Student: What is the target, and where does the binder sit?

Tutor: It is a yeast chorismate mutase, UniProt Q9P4D8. The binder, a nanobody, is modelled against a mostly helical site that mixes hydrophobic and charged side chains. Every structure and effect we discuss is a computed prediction, with no binding measurements behind it.

Student: Here is the target sequence: MDFMKPETVLDLGNIRDALVRMEDTIIFNFIERSQFYASPSVYKVNQFPIPNFDGSFLDWLLSQHERIHSQVRRYDAPDEVPFFPNVLEKTFLPKINYPSVLASYADEINVNKEILKIYTSEIVPGIAAGSGEQEDNLGSCAMADIECLQSLSRRIHFGRFVAEAKFISEGDKIVDLIKKRDVEGIEALITNAEVEKRILDRLLEKGRAYGTDPTLKFTQHIQSKVKPEVIVKIYKDFVIPLTKKVEVDYLLRRLEDEEDDDATQKSGGYVDRFLSSGLY

The starting nanobody, numbered sequentially rather than by an antibody scheme, is: QVQLVETGGGLVQPGGSLRLSCTASGFTFSDYEMNWVRQAPGKGLEWLSSIYSSGSTISYADSVKGRFTISRDNAKNTLYLQMNSLQPDDTAVYFCARIEYSSGYIEFDYWGQGTQVTVSS

A model of the two together, with the target as the first chain:
């Protein structure tokens, strides 16, 4: 996906490939995190004497990663959404002016606080190896947590790109629902139960493959402790609902930006990039 | 049951023209973006053109821009592709496809059986 070319960002093949890779990344990250105990001290506010900081060890470590990465333009990219927007700093690098591919308010659509809360209270207990502490592995555990959180955030907020593609291609019906502030109607329009079932079925098969295939070199010494059904439940109960919440929140505000002909004449090249590849 | 049925393929000489049709049933055709896709012998799928649900915005692959024209008639549940200045490398099976944007995912969820277009002298 090339964010310098708007037609490639909204290209169907690029969006689908990104979504499939995000699934694999999330499964892998859950498997890696499952090697550690729950380690509740990682998430307890002020458990460790971190200078000039009020928060958990995870909060501190993730905020420092985001501060450093912002200096190399990570959060200038339209698909990156920070957990700690207030720690971002100016880049050392020449600024990149990405073309507008999302509505101007897209960076205000941020459910990372909810993701972090669900991750620590629901996901970690469901995937951890056990309920205790591993004091000799706290740093490694928190690094695995960061990978999980960042992959979840990327997948969930990708709903903004899916919502934009739907609006520009099918907007007439959505416009009426937005004007009525019909949240339930918008949610129904962006929901397809058969699509959701296919997502869950694919995750079950991938979870079984990663957990039971002794021929995968990197998994032979790291046996998954996570049952595939737990991964499916996390997607069903949290990832899919939060993605749809992002889509609804994005669509409810979409008319704030688009009152002119330019919105109806946007390049529709997102489909041509997918199919010109010849691979999908 | 969703159905898409392509018609209008055939044999044509280089420089000739054909008009393809795709008749849709089993869904509200006017709610969906529709697409034309082709598959040349031994090749992968190539996207050709899209048209938004209202017909207001149209896109073409560079390989067909200026030669092909997509249109739709929502009252007749029919999608069209007018193909002009056909060349031998336009030889392919041509499909219409429905796209679905739902539940944080995008896919072509229904396809027609395809219609053969052959361009040869």
């Amino acid at each position: 996906m090339d964010f310098m070319k708007p037609e490639t960002v909204l290209d169907l093949g690029n969006i689908r490939d990104a979504l499939v890779r995000m699934e694999d990344t999330i499964i892998f990250n859950f498997i890696e995190r499952s090697q550690f105990y729950a380690s509740p001290s990682v998430y307890k506010v002020n458990q460790f004497p971190i200078p000039n900081f009020d928060g958990s060890f995870l909060d501190w470590l993730l905020s420092q990663h985001e501060r450093i990465h912002s200096q190399v333009r990570r959060y200038d990219a339209p698909d990156e959404v920070p957990f700690f927007p207030n720690v971002l700093e100016k880049t050392f690098l020449p600024k990149i002016n990405y073309p507008s591919v999302l509505a101007s308010y897209a960076d205000e659509i941020n459910v990372n606080k909810e993701i972090l809360k669900i991750y620590t209270s629901e996901i970690v207990p469901g995937i951890a190896a056990g309920s205790g502490e591993q004091e000799d592995n706290l740093g490694s555990c928190a690094m695995a947590d960061i990978e999980c959180l960042q992959s979840l955030s990327r997948r969930i907020h990708f709903g903004r790109f899916v919502a934009e593609a739907k609006f520009i291609s099918e907007g007439d019906k959505i416009v009426d629902l937005i004007k009525k502030r019909d949240v339930e109607g918008i949610e129904a329009l962006i929901t397809n139960a058969e699509v959701e079932k296919r997502i869950l079925d694919r995750l079950l098969e991938k979870g079984r493959a990663y957990g039971t295939d002794p021929t995968l070199k990197f998994t032979q010494h790291i046996q998954s402790k996570v049952k595939p059904e737990v991964i499916v439940k996390i997607y069903k109960d949290f990832v899919i609902p939060l993605t749809k919440k992002v889509e609804v929140d994005y669509l409810l505000r979409r008319l704030e930006d688009e009152e002119d002909d330019d919105a109806t004449q946007k390049s529709g090249g997102y489909v041509d990039r997918f199919l010109s590849s010849g691979l999908y | 049951q969703v159905q898409l049925v392509e018609t209008g393929g055939g044999l044509v000489q280089p420089g000739g023209s054909l008009r393809l049709s795709c008749t849709a049933s089993g869904f509200t055709f006017s709610d969906y973006e529709m697409n034309w896709v082709r598959q040349a012998p031994g090749k992968g799928l190539e996207w050709l053109s899209s048209i938004y649900s209202s017909g207001s915005t149209i896109s073409y692959a560079d390989s067909v821009k200026g030669r092909f024209t997509i249109s739709r008639d929502n009252a007749k549940n029919t999608l069209y592709l007018q193909m002009n200045s056909l060349q031998p490398d336009d030889t392919a099976v041509y499909f219409c496809a429905r796209i679905e944007y739902s539940s944080g995912y995008i896919e072509f969820d229904y396809w027609g059986q395809g219609t053969q277009v052959t361009v040869s002298s």

Calling the best design so far the parent, what does Y52H+S103M do?

Tutor: It is computed to be about neutral, so the parent stays. In CDR2, H52 keeps tyrosine's contacts with target I168 and S169 and adds hydrogen bonds to the target backbone. In CDR3, M103 reaches target V195, I240 and K244 but loses serine's hydrogen bonds to N192 and E196. Gains and losses may cancel.

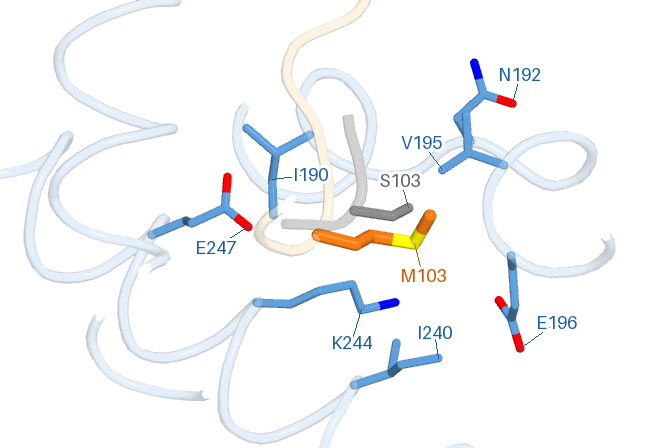
S103M, old side chain gray and new orange, with target residues including N192, E196 and K244 in blue. The close-ups each come from a single predicted structure, whose polar contacts are dashed; the discussion ignores those that don't recur across predictions.

Student: What about E33D+I99L+Y105W?

Tutor: This variant is computed to be unfavorable and is dropped. In CDR1, D33 hydrogen-bonds to target S169, which glutamate only rested against. In CDR3, L99 touches target L12 as isoleucine did, and W105 adds target V20 and R202 to tyrosine's contacts. The pose shifts, and binder E107 loses its salt bridge to target R198. No single mutation can be blamed.

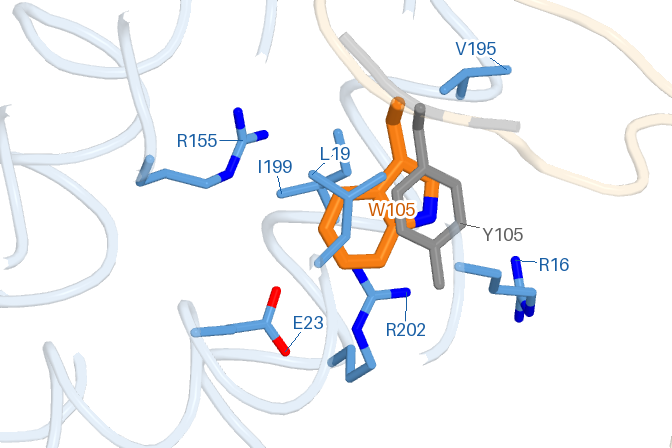
Y105W among target L19, V195, I199 and R202.

Student: And E33D+S50T?

Tutor: The pair is computed to be favorable and becomes the parent. D33 again hydrogen-bonds to target S169. In CDR2, S50 had no steady contact, whereas T50 leans on target L12, plausibly through its extra methyl group. The pose also shifts, letting framework W47 hydrogen-bond to target D17. Either mutation could be responsible.

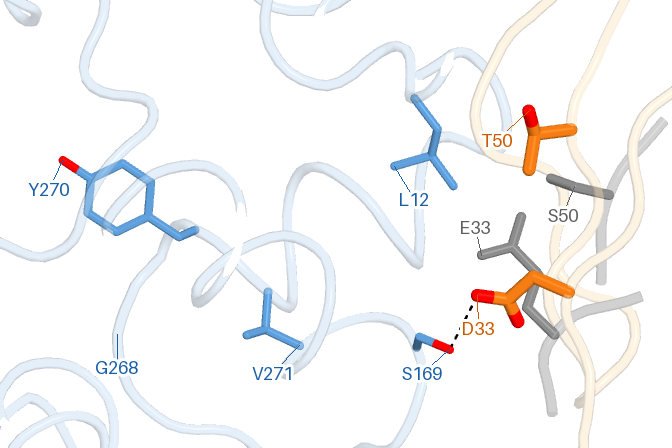
E33D+S50T with target L12, S169 and V271.

Student: How does Y101N fare?

Tutor: It is computed to be favorable, and we carry it forward. In CDR3, the tyrosine lay against target A165, K166 and S169. Asparagine still touches K166, bonds to it through the binder backbone, and hydrogen-bonds to the backbone of target V162. A compact polar group seems to suit this stretch of helix better than a bulky ring.

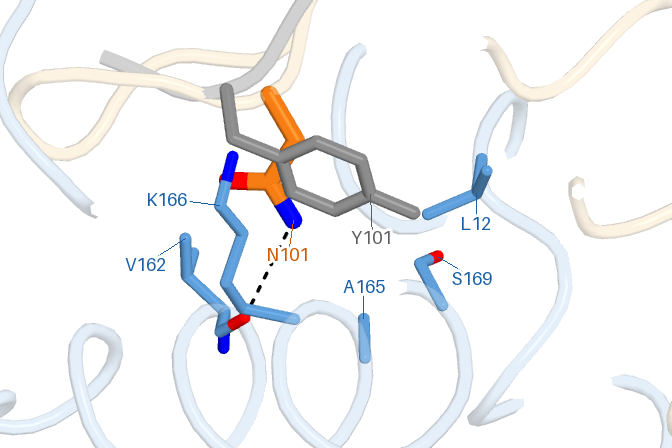
Y101N beside target V162, A165, K166 and S169.

Student: What happens with S56G+N101Y?

Tutor: The parent stays, as this is computed to be unfavorable. In CDR2, S56 only grazed target I168, and glycine makes no lasting contact. Y101 returns to target A165, K166 and S169 without asparagine's hydrogen bonds. That loss is a likely cause, though glycine's flexibility could contribute.

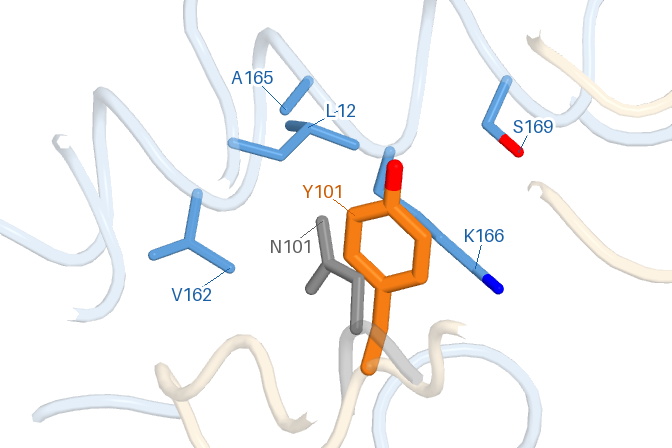
N101Y with target V162, A165, K166 and S169.

Student: And T50S+T57V+N101Y?

Tutor: Together they are computed to be unfavorable, and none is kept. S50 still touches target L12 but lacks the hydrogen bond to target D11 that T50 makes in this parent. CDR2 position 57 trades a faint contact with target I168 for one with L10. Y101 again gives up the bond to target V162.

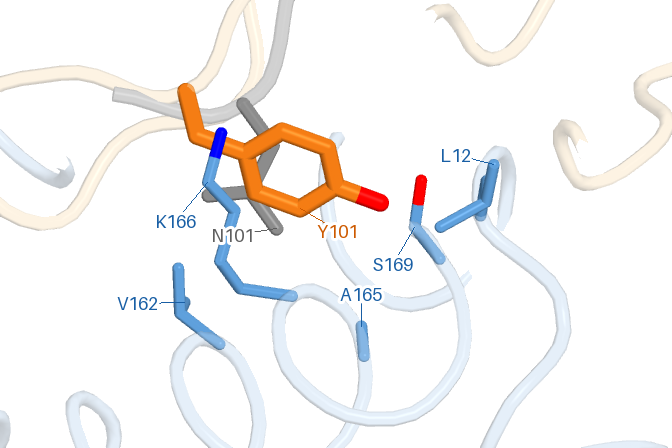
N101Y near target L12, V162 and K166.

Student: What does T50S+Y105W give?

Tutor: Its effect is computed to be roughly neutral, leaving the parent unchanged. Y105 here touches target I199 and I240, while tryptophan spreads across L19, V20, V195, I199 and R202. Meanwhile, S50 loses the bond to target D11 and only brushes L12, which might offset the broader packing.

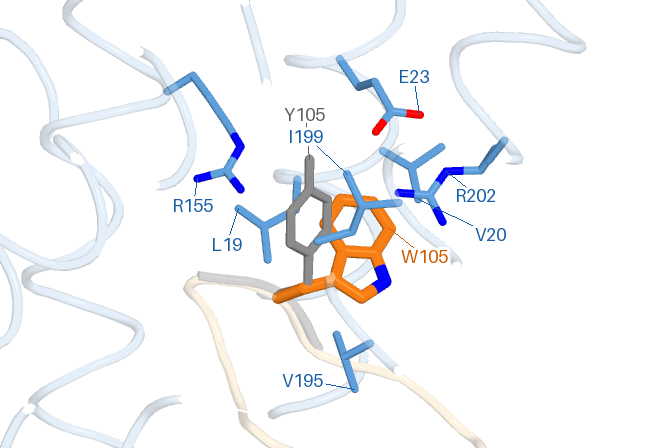
Y105W amid target L19, V20, V195, I199 and R202.

Student: And Y105W alone?

Tutor: By itself it is computed to be slightly favorable, giving a new parent. The larger ring covers that same patch, and probably suits its aliphatic side chains. Binder E107 loses a salt bridge to target R202, which may limit the gain. The comparison hints that T50S carried a small cost in the previous variant.

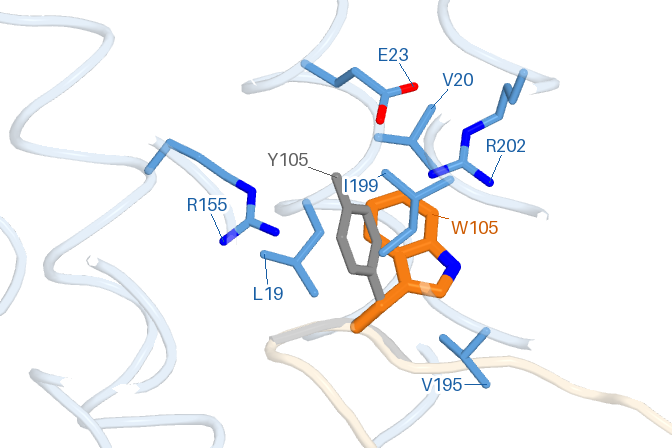
Y105W facing target L19, V20, I199 and R202.

Student: What about S56Y?

Tutor: That is computed to be strongly unfavorable and is discarded. Serine only skimmed target I168, yet with tyrosine the nanobody cannot be placed reliably. A large ring may not fit this part of CDR2, but there are no dependable new contacts to explain the result.

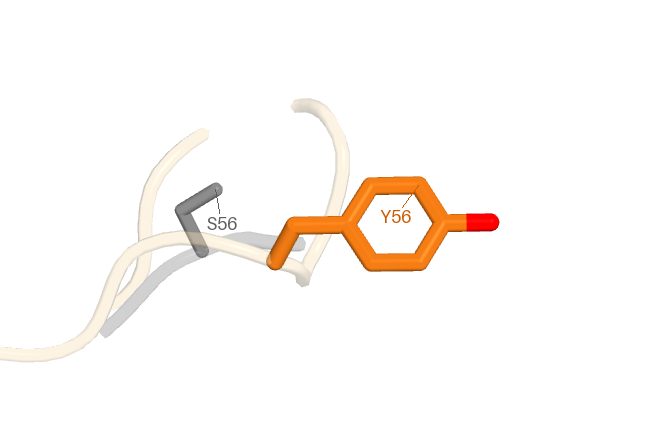
S56Y, with the old binder laid onto the new pose and no target residue close enough to draw.

Student: How does T50S+S59T turn out?

Tutor: It is computed to be favorable, and both mutations enter the parent. In CDR2, S59 touched target E7 and bonded to its backbone. T59 lies against E7, L10 and D11 and hydrogen-bonds to D11. S50 gives up threonine's bond to D11 for one to the backbone of target L12. The two positions may share out this segment's polar groups better, but S59T is not seen alone, so the credit is joint.

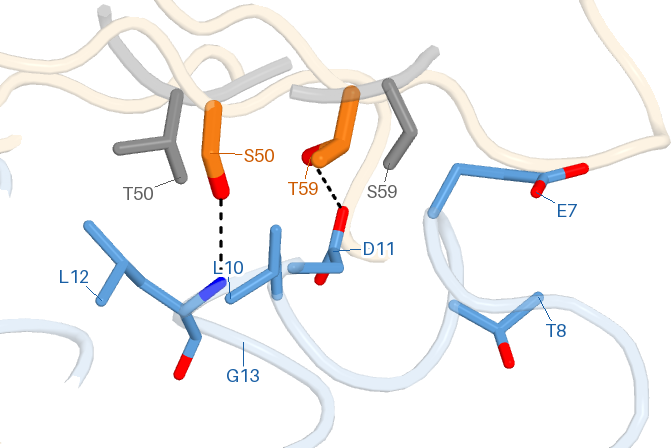
T50S+S59T along target E7, L10, D11 and L12.

Student: What comes of S54E+N101Y?

Tutor: This one is computed to be slightly unfavorable, so it is set aside. CDR2 position 54 has no stable target contact as either serine or glutamate. Y101 touches more of the helix than asparagine but forfeits the hydrogen bonds to target V162 and K166, perhaps a poor exchange.

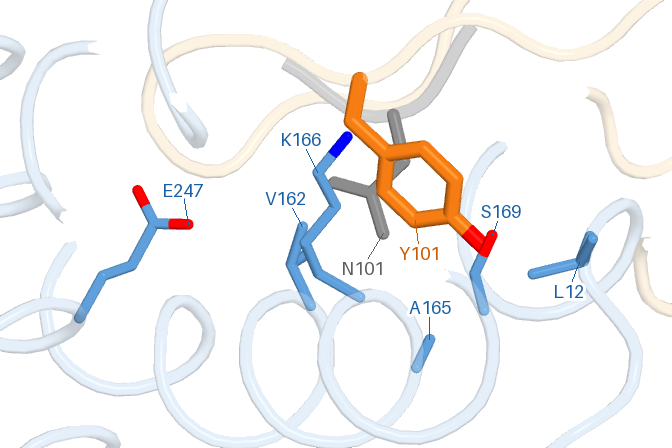
N101Y against target V162, A165, K166 and S169.

Student: And N101Y+S102T?

Tutor: The combination is computed to be strongly unfavorable, and the parent stands. Y101 keeps a backbone bond to target K166 but loses the bond to V162. Its CDR3 neighbor T102 touches target I190 and T191 as well as serine's partner, N192. Farther off, binder W47 loses its hold on target G13 and D17. Enlarging two adjacent residues may disturb how the nanobody sits.

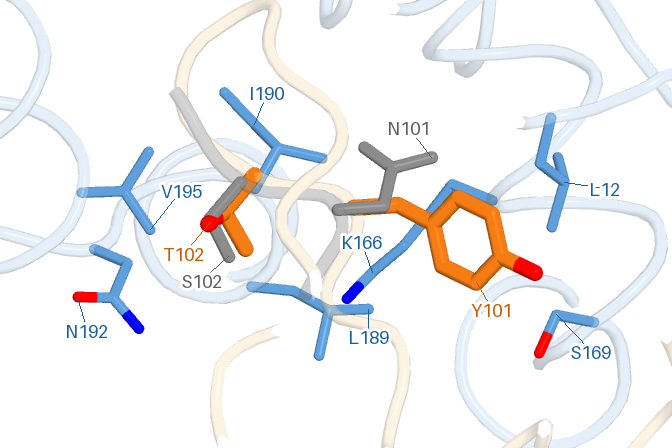
N101Y+S102T with target K166, S169, I190 and N192.

Student: What does I58T+T59Y+N101Y do?

Tutor: It too is computed to be strongly unfavorable and is not kept. In CDR2, I58 had no steady contact, and T58 gains a backbone hydrogen bond to target Y280. However, Y59 loses target E7 and the bond to D11, Y101 loses the bond to target V162, and binder W47 parts from target D17. Two rings replacing small polar groups could explain this, though their shares cannot be separated.

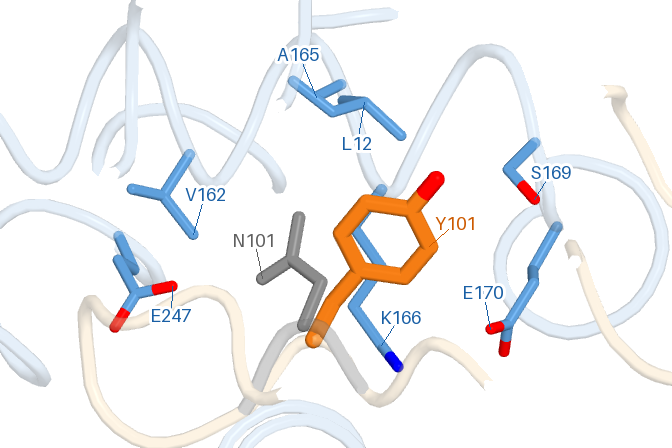
N101Y alongside target L12, A165 and K166.

Student: And S56G+N101Y on the present parent?

Tutor: Again it is computed to be unfavorable, and the parent is retained. S56 has no steady contact here, and G56 merely grazes target S276. Y101 rests on target V162, A165 and K166 without asparagine's hydrogen bonds, while binder W105 loses target V195 and binder I106 loses target L12. The disturbance appears to spread along CDR3.

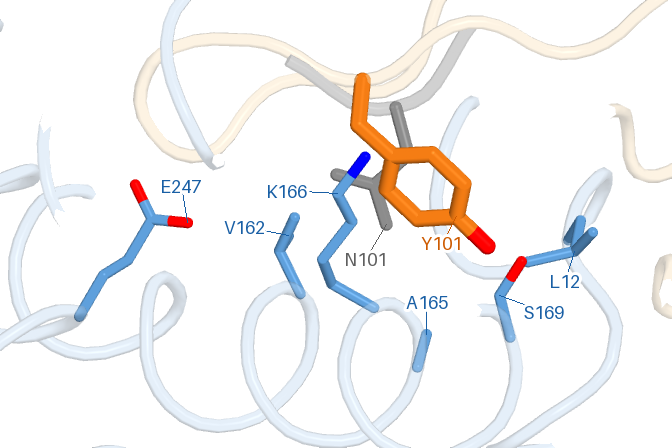
N101Y next to target V162, A165 and K166.

Student: Which design is best overall?

Tutor: The one carrying E33D+S59T+Y101N+Y105W, with position 50 back at serine. Relative to the start it is computed to be strongly favorable, and its interface is predicted with confidence. Its sequence is: QVQLVETGGGLVQPGGSLRLSCTASGFTFSDYDMNWVRQAPGKGLEWLSSIYSSGSTITYADSVKGRFTISRDNAKNTLYLQMNSLQPDDTAVYFCARIENSSGWIEFDYWGQGTQVTVSS

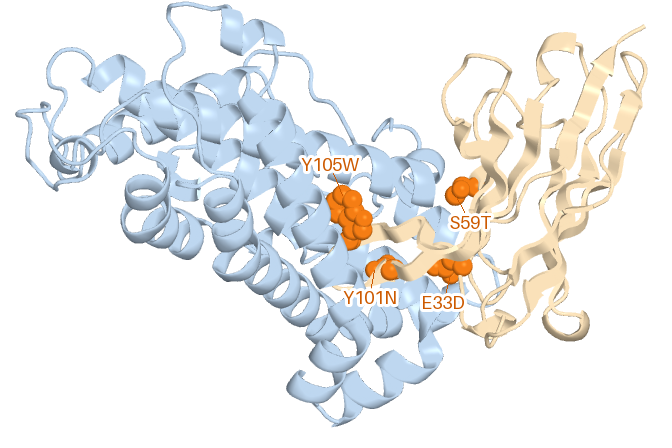
The whole final complex, target pale blue and binder pale orange, with side chains that differ from the start as orange spheres.

Student: So what does this target want from a binder?

Tutor: In CDR3, the predictions favor asparagine at 101, bonding to the backbone of target V162, and more mildly tryptophan at 105, covering the patch around target L19 and I199. Between them, S103 and G104 hydrogen-bond to target I190, N192, E196, R155 and E247.

In CDR1 and CDR2 they favor short polar side chains, though these arrived in pairs: D33 bonding to target S169, S50 to the L12 backbone, and T59 to D11. Hydrophobic binder residues Y52, I99, I106 and F108 surround target L12, and W47 meets target G13 and D17. Binder D31 and E107 form salt bridges with target K173 and R198, respectively. These are modelled contacts whose individual worth is untested.

The predictions disfavor tyrosine at 56 and 101, and possibly at 59. Extra bulk seems useful at 105, where a hydrophobic patch receives it, while at 59 and 101 they favor keeping a small side chain and its hydrogen bond.